The binder covers a largely helical patch on its target, a DUF1330 domain-containing protein from Rhizobium sp. NFR03. Nonpolar side chains form the middle of this surface, charged ones border it, and strands run alongside.

Target sequence: MTASDNLQAMLNKAEEQLPDGEPIFMLNLLRYRHEATYENGEDFAPCSGREAYFTRYIPAFAKATEGYGIEPFWIGKVGSLLIAPPDELWDDIAIVRYPDFVTFRRMADSVEYHRDAEPHRLAALADWRLIASTQIPIPH

The starting design, a 68-residue minibinder: SESNLDRLIAQFKQVMEFLKGMSPKSQAKYLRFFLSFAEAEFEDSDDEEDRRDLEKLKAIISKAIDSL

Predicted structure:
Amino acid sequence: MTASDNLQAMLNKAEEQLPDGEPIFMLNLLRYRHEATYENGEDFAPCSGREAYFTRYIPAFAKATEGYGIEPFWIGKVGSLLIAPPDELWDDIAIVRYPDFVTFRRMADSVEYHRDAEPHRLAALADWRLIASTQIPIPH
Amino acid sequence: SESNLDRLIAQFKQVMEFLKGMSPKSQAKYLRFFLSFAEAEFEDSDDEEDRRDLEKLKAIISKAIDSL
């Protein structure tokens, strides 16, 4: 099974597991490379992985998905992994709101995302998790 | 420091290049996000020079937002 076939299988499974027509809150757990590393020989100025993520990936992502209704919901720095498996390490947490999972899939399948944004994400990140959720209102 | 401010200005210019072609409203939204990122980079600094550099960067970004 190719990496592309594996991605499509994961997207198909997620679409079956998630409700239709509801906002999806995509949890990102992010660990940055010390230095952004481009595997296809792209010629970008040296910078940290975190710098590449915020100054290259996010703007390119925003441009590739303009009009999709995708919004940052919450972003924070990890201060402590208070209770976690040994050796677990994350630098930042981001929650991104998608209008629905179909919109996430539209982004994930787009030529613009893969051409303009994804190389910067892969250059920036040593590891990551993408966890799709739906919001549960919390009473005050 | 001037070299730290120069690095931050270069980062800002790079962000502007990636945003090129987006609507002014969309550009402004992501520049405000970048401003929050820049503030977080200095959150734990007690250095007065860092504080002055951040304020200069914020002014540059704010002027760019206002001109959109």

The binder's first two helices lie against target F54, T55, I58, P59 and A62, while the loop joining them meets target K63 and E66. All structures and binding outcomes here are computer predictions, not measurements. Each trial edits the baseline, the best design so far.

## Trial 1: F18I and E43A

What happens with F18I in helix 1 and E43A in a loop? The modelled interaction gets much stronger, and both edits enter the baseline. Isoleucine retains phenylalanine's contacts with target R56, P59 and A60, gives up H120, and adds a hydrogen bond from its backbone to target K63. E43A removes a charge that only grazed target K77. The smaller side chain at 18 may seat the helix better, but neither edit can be credited separately.

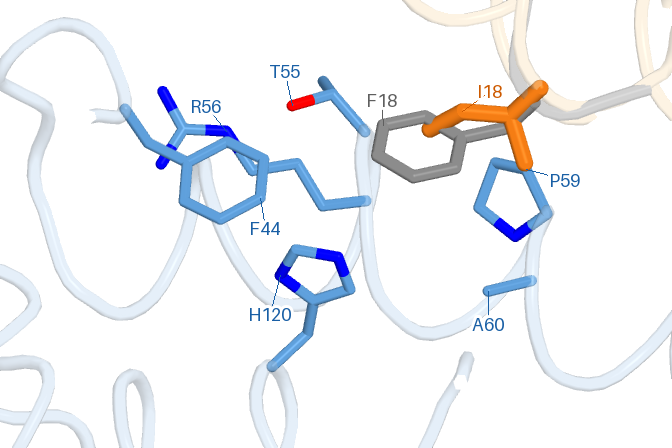
F18I near target R56, P59, A60 and H120, with the old side chain gray, the new one orange and target residues blue. Throughout, dashed lines are the polar contacts of just the one model drawn; the discussion ignores those that don't recur across predictions.

## Trial 2: Q11Y

How does helix 1 take an aromatic ring, Q11Y? The modelled interaction weakens, so glutamine stays. Tyrosine preserves the hydrogen bond to target E51 and the contact with T55, and also leans against E51. Binder Y30 shifts from target A62 toward P59 and the F54 backbone. These changes do not clearly explain the loss.

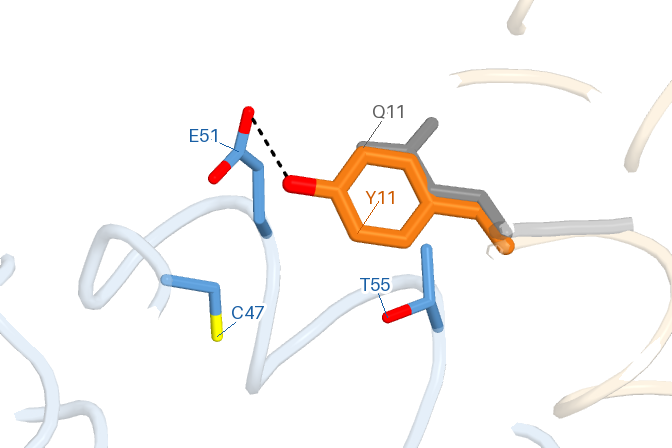
Q11Y beside target C47, E51 and T55.

## Trial 3: M22L and E41D

Do the conservative edits M22L, in the connecting loop, and E41D, in helix 2, matter? They leave the modelled interaction far weaker and are dropped. Leucine still meets target A62, K63 and E66, and aspartate still pairs with target R50, but binder Q14 and I18 lose hold of target R56. Perhaps shorter side chains reach the same partners only by shifting the binder.

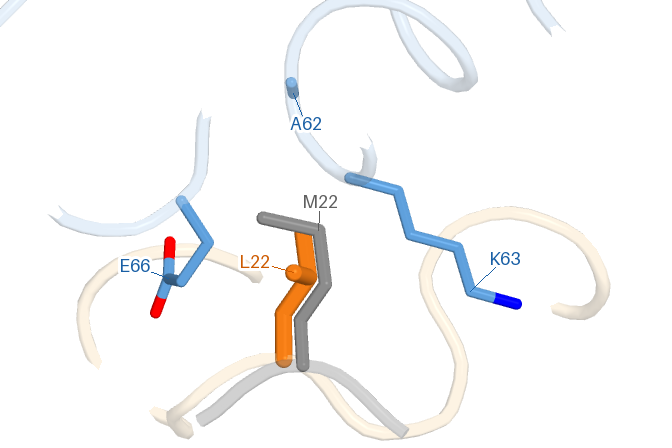
M22L with target A62, K63 and E66.

## Trial 4: Y30I

What if helix 2 loses a ring through Y30I? The modelled interaction is about the same, and tyrosine remains. Isoleucine touches target A62 but no longer I58. Binder S26 gains contact with target E66 while helix 1 loosens at target R56, so gains and losses may cancel.

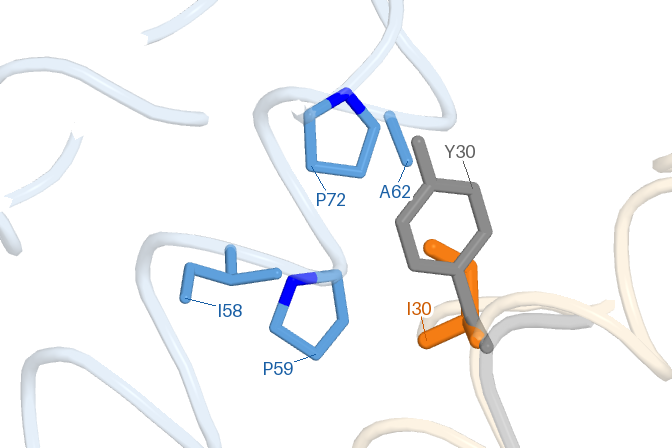
Y30I among target I58, P59, A62 and P72.

## Trial 5: A40S

What does adding a hydroxyl to helix 2, A40S, do? It makes the modelled interaction much stronger, and serine joins the baseline. Alanine only brushed target K77. Serine hydrogen-bonds to target R50 and, through its backbone, to K77, while binder Q14 gains a bond to the backbone of target T55. A small polar group probably suits this positively charged edge because it accepts a hydrogen bond with little added bulk.

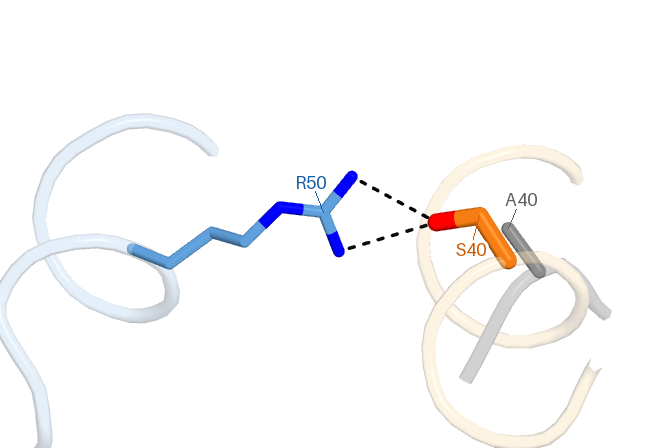
A40S next to target R50.

## Trial 6: Q11R and A43R

How do new arginines fare, Q11R in helix 1 and A43R in a loop? The predicted interaction is weaker, and neither is kept. R11 turns the hydrogen bond with target E51 into a salt bridge, but leaves target T55 and sits near the positive R56. Binder Q14 loses its hydrogen bonds, and binder R43 merely skims target K77. Repulsion may outweigh the new charge pair.

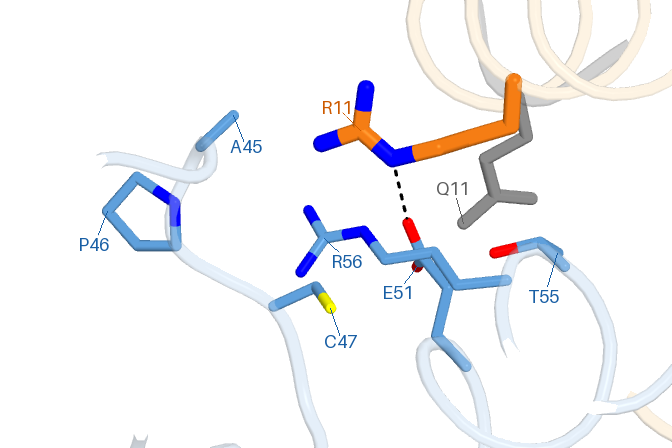
Q11R amid target E51, T55 and R56.

## Trial 7: I18R and F33W

What follows from I18R in helix 1 with F33W in helix 2? The modelled interaction weakens sharply, so the baseline stands. R18 loses target A60 and brings a like charge close to target R56. W33 keeps target I58 but trades F54 and I75 for P72, and binder Q14 again loses its hydrogen bonds. Charge, bulk or both could be responsible.

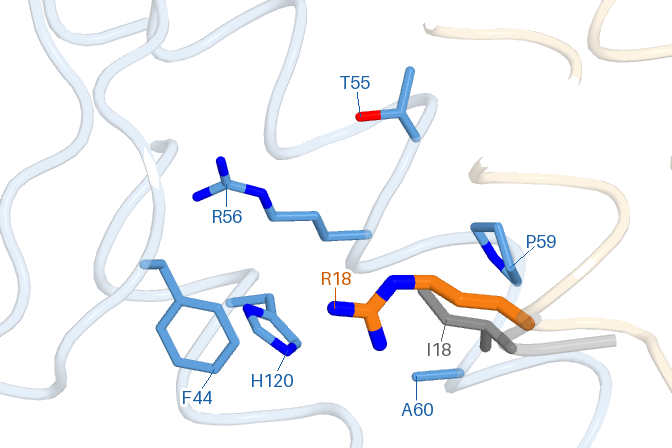
I18R near target R56, P59 and A60.

## Trial 8: Y30W and F37W

And if helix 2 carries larger rings, Y30W and F37W? A far weaker modelled interaction results, and both edits are discarded. W30 has tyrosine's partners, target I58, A62 and P72. W37 retains target E51, F54 and T55 but loses R50, while binder Q14 parts from target R56. The tryptophans find no new partners and may nudge the helices out of place.

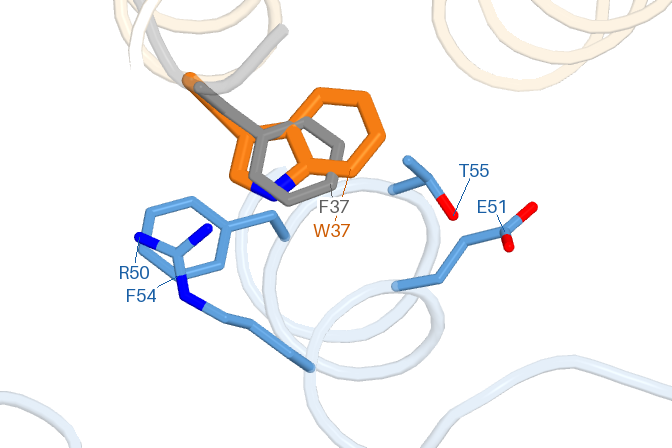
F37W with target R50, E51, F54 and T55.

## Trial 9: F33I

What comes of a smaller, branched side chain in helix 2, F33I? The modelled interaction gets stronger, and the edit is carried forward. Phenylalanine lay against target F54, I58 and I75, whereas isoleucine rests on P72. Binder S23 also loses a hydrogen bond to target E66. The contacts alone do not explain the gain, though less bulk may ease the fit.

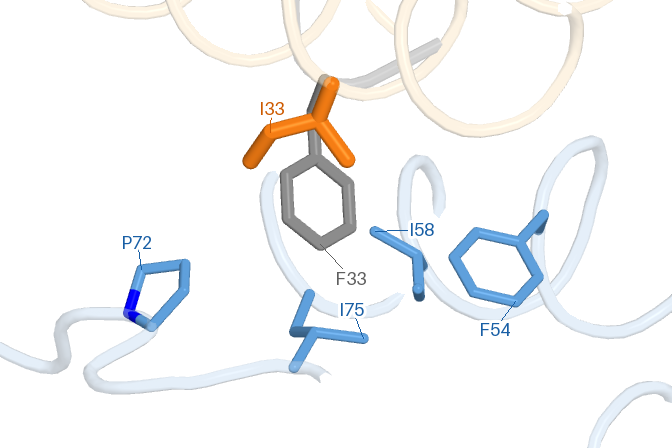
F33I among target F54, I58, P72 and I75.

## Trial 10: Q11Y and E39Q

How does Q11Y behave alongside E39Q in helix 2? The pair weakens the modelled interaction and is set aside. Q11 now touches only target T55, and tyrosine adds contact and a hydrogen bond with target E51. Binder position 39 stays off the interface. The cost may lie along helix 1, where Q14 loosens from target T55 and R56, and I18 from target A60.

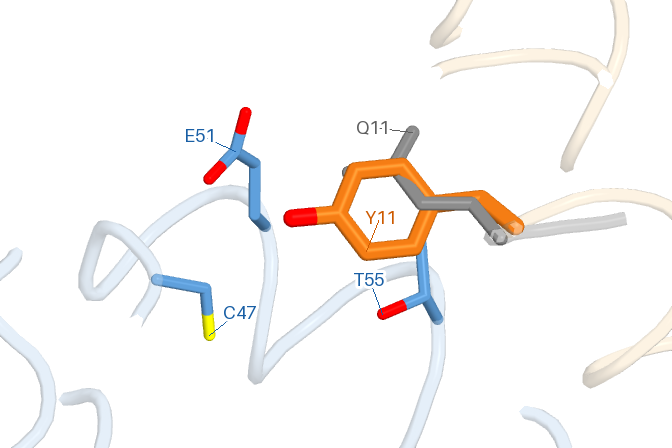
Q11Y shown with target C47, E51 and T55.

## Trial 11: Q11Y and D66A

What if Q11Y comes instead with D66A, in binder helix 3? The modelled interaction hardly changes, and the baseline holds. Tyrosine reaches beyond target T55 to C47 and E51, hydrogen-bonding to the latter, while binder position 66 has no lasting contact before or after. Added contacts need not mean stronger predicted binding.

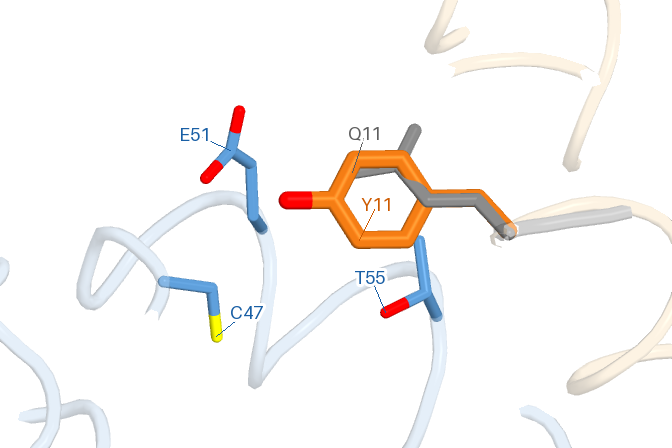
Q11Y and neighbouring target residues C47, E51 and T55.

## Trial 12: Y30I

What does Y30I do now that the baseline carries S40 and I33? This time the modelled interaction is weaker, so Y30 stays. Isoleucine keeps target A62 but exchanges I58 and P72 for P59. Binder Q14 loses its bonds to target T55, despite gains elsewhere at target E66 and F54. The ring at 30 may matter more once the ring at 33 is gone.

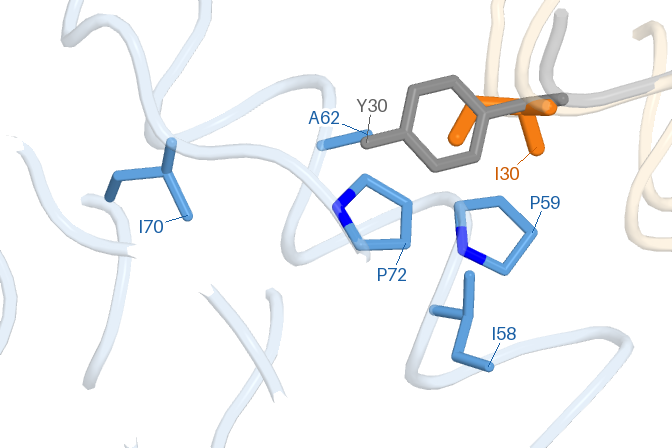
Y30I beside target I58, P59, A62 and P72.

## Trial 13: S23K

Does a positive charge in the connecting loop, S23K, make a difference? The predicted interaction stays level, and serine is retained. Either residue bonds to target E66 through its backbone, and lysine forms no salt bridge, which may be why the side chain matters little.

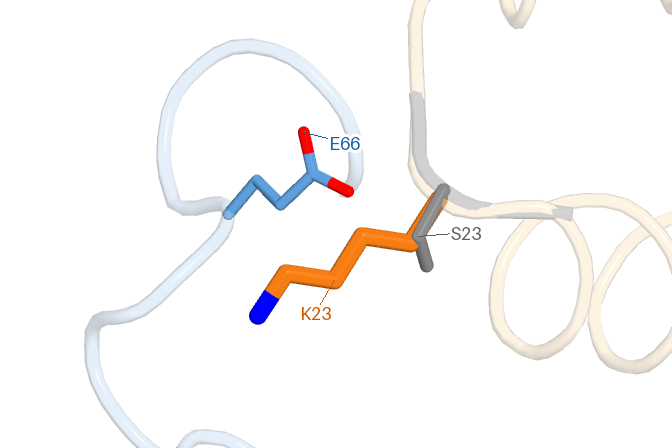
S23K next to target E66.

## Trial 14: L19H

What about L19H, at the end of helix 1? The modelled interaction loses strength, and leucine stays. Both side chains touch target P59, and binder S23 and S26 even gain hydrogen bonds to target E66. The likely difficulty is chemical, since proline's nonpolar ring offers polar histidine no hydrogen-bond partner.

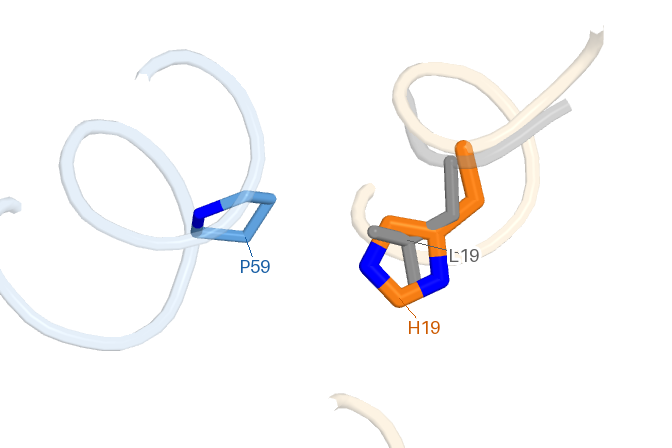
L19H against target P59.

## Trial 15: S26A

What does removing a hydroxyl from helix 2, S26A, do? It leaves the modelled interaction essentially unchanged and is not adopted. Serine and alanine alike scarcely reach target E66, suggesting a peripheral position. New contacts from binder I18 to target R56 and binder S23 to target E66 bring no evident benefit.

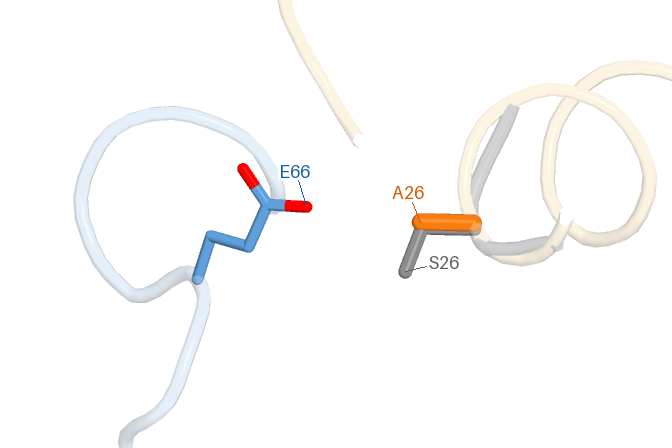
S26A near target E66.

## Trial 16: Y30I and D46T

How does Y30I fare with the loop edit D46T? The modelled interaction comes out weaker, and both are dropped. Binder position 46 makes no stable contact either way. I30 again swaps target I58 and P72 for P59, and hydrogen bonds break between binder Q14 and target T55, and between binder S40 and target K77. The resemblance to trial 12 points toward Y30I.

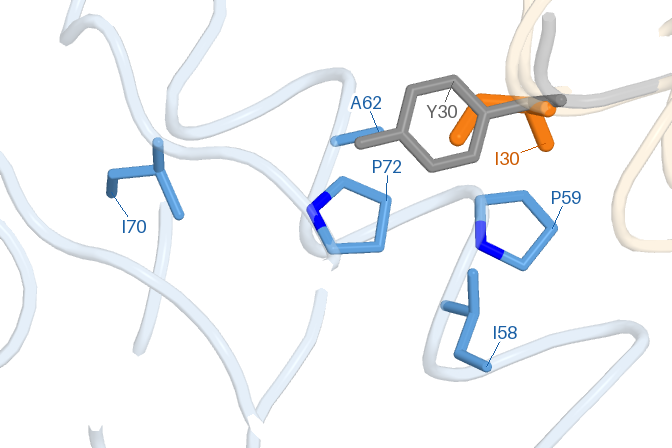
Y30I with target I58, P59, A62, I70 and P72.

## Trial 17: Q11Y and S23K

What do Q11Y and S23K do together? The modelled interaction is about as strong as before, so neither is taken up. Tyrosine keeps target T55 and again touches and hydrogen-bonds to E51, while lysine preserves the backbone bond to target E66. Once more, the added contact brings no net gain.

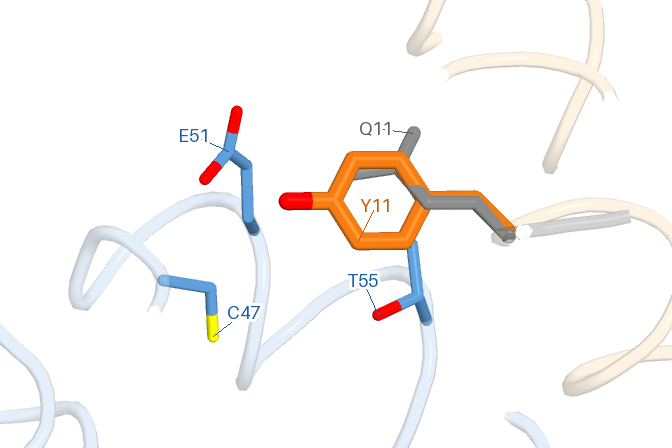
Q11Y alongside target C47, E51 and T55.

## Trial 18: Q14E

What does a negative charge in helix 1, Q14E, bring? The modelled interaction holds steady, and glutamine remains. Glutamate still lies against target R56 and adds a salt bridge to it, but gives up the hydrogen bonds to target T55 and its backbone. Unlike glutamine, its side chain cannot donate a hydrogen bond, and the exchange appears even.

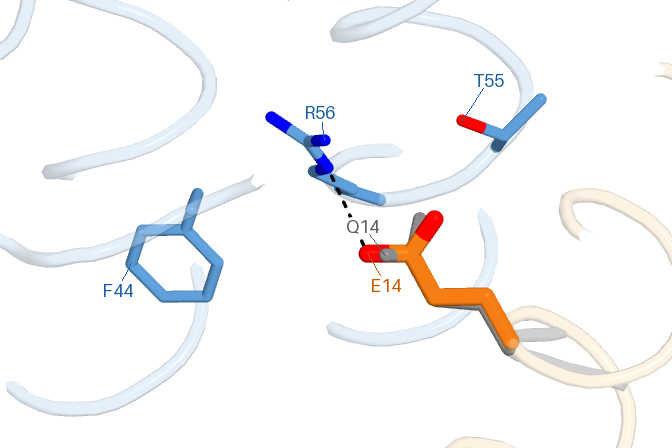
Q14E beside target F44, T55 and R56.

## What this target wants

The best design is the baseline from trial 9, carrying F18I, F33I, A40S and E43A. Its modelled interaction is much stronger than the starting design's, and its interface is predicted with confidence.

Final sequence: SESNLDRLIAQFKQVMEILKGMSPKSQAKYLRIFLSFAESEFADSDDEEDRRDLEKLKAIISKAIDSL

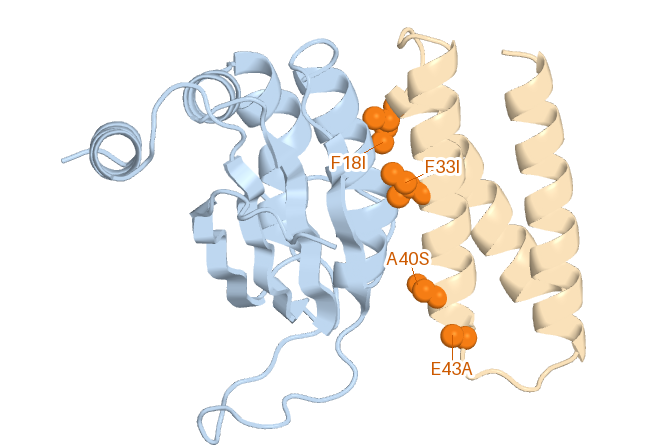
The final complex, with the target pale blue, the binder pale orange and side chains that differ from the start as orange spheres.

The predictions favor moderately sized, mostly nonpolar side chains across the centre. Binder V15, I18 and L19 gather around target P59, and binder M22 covers target A62 and K63. In helix 2, Y30 spans target I58, A62 and P72, I33 meets target P72, and F34 and F37 cover target T55, with F37 also reaching target F54.

Around this centre, they favor matched polar partners. Binder R7, K29 and E41 form salt bridges with target E51, E71 and R50, respectively, and the loop backbone bonds to target K63 and E66. Binder position 14 accepts glutamine or glutamate beside target R56. The largest gain from a lone edit comes from serine at binder position 40, facing target R50.

The predictions discourage histidine at binder position 19 and, in the later baseline, isoleucine at 30, while tyrosine at 11 never improves a design. On the less certain evidence of paired edits, they also disfavor arginine near target R56, tryptophans along helix 2, and shortening binder M22 and E41 together.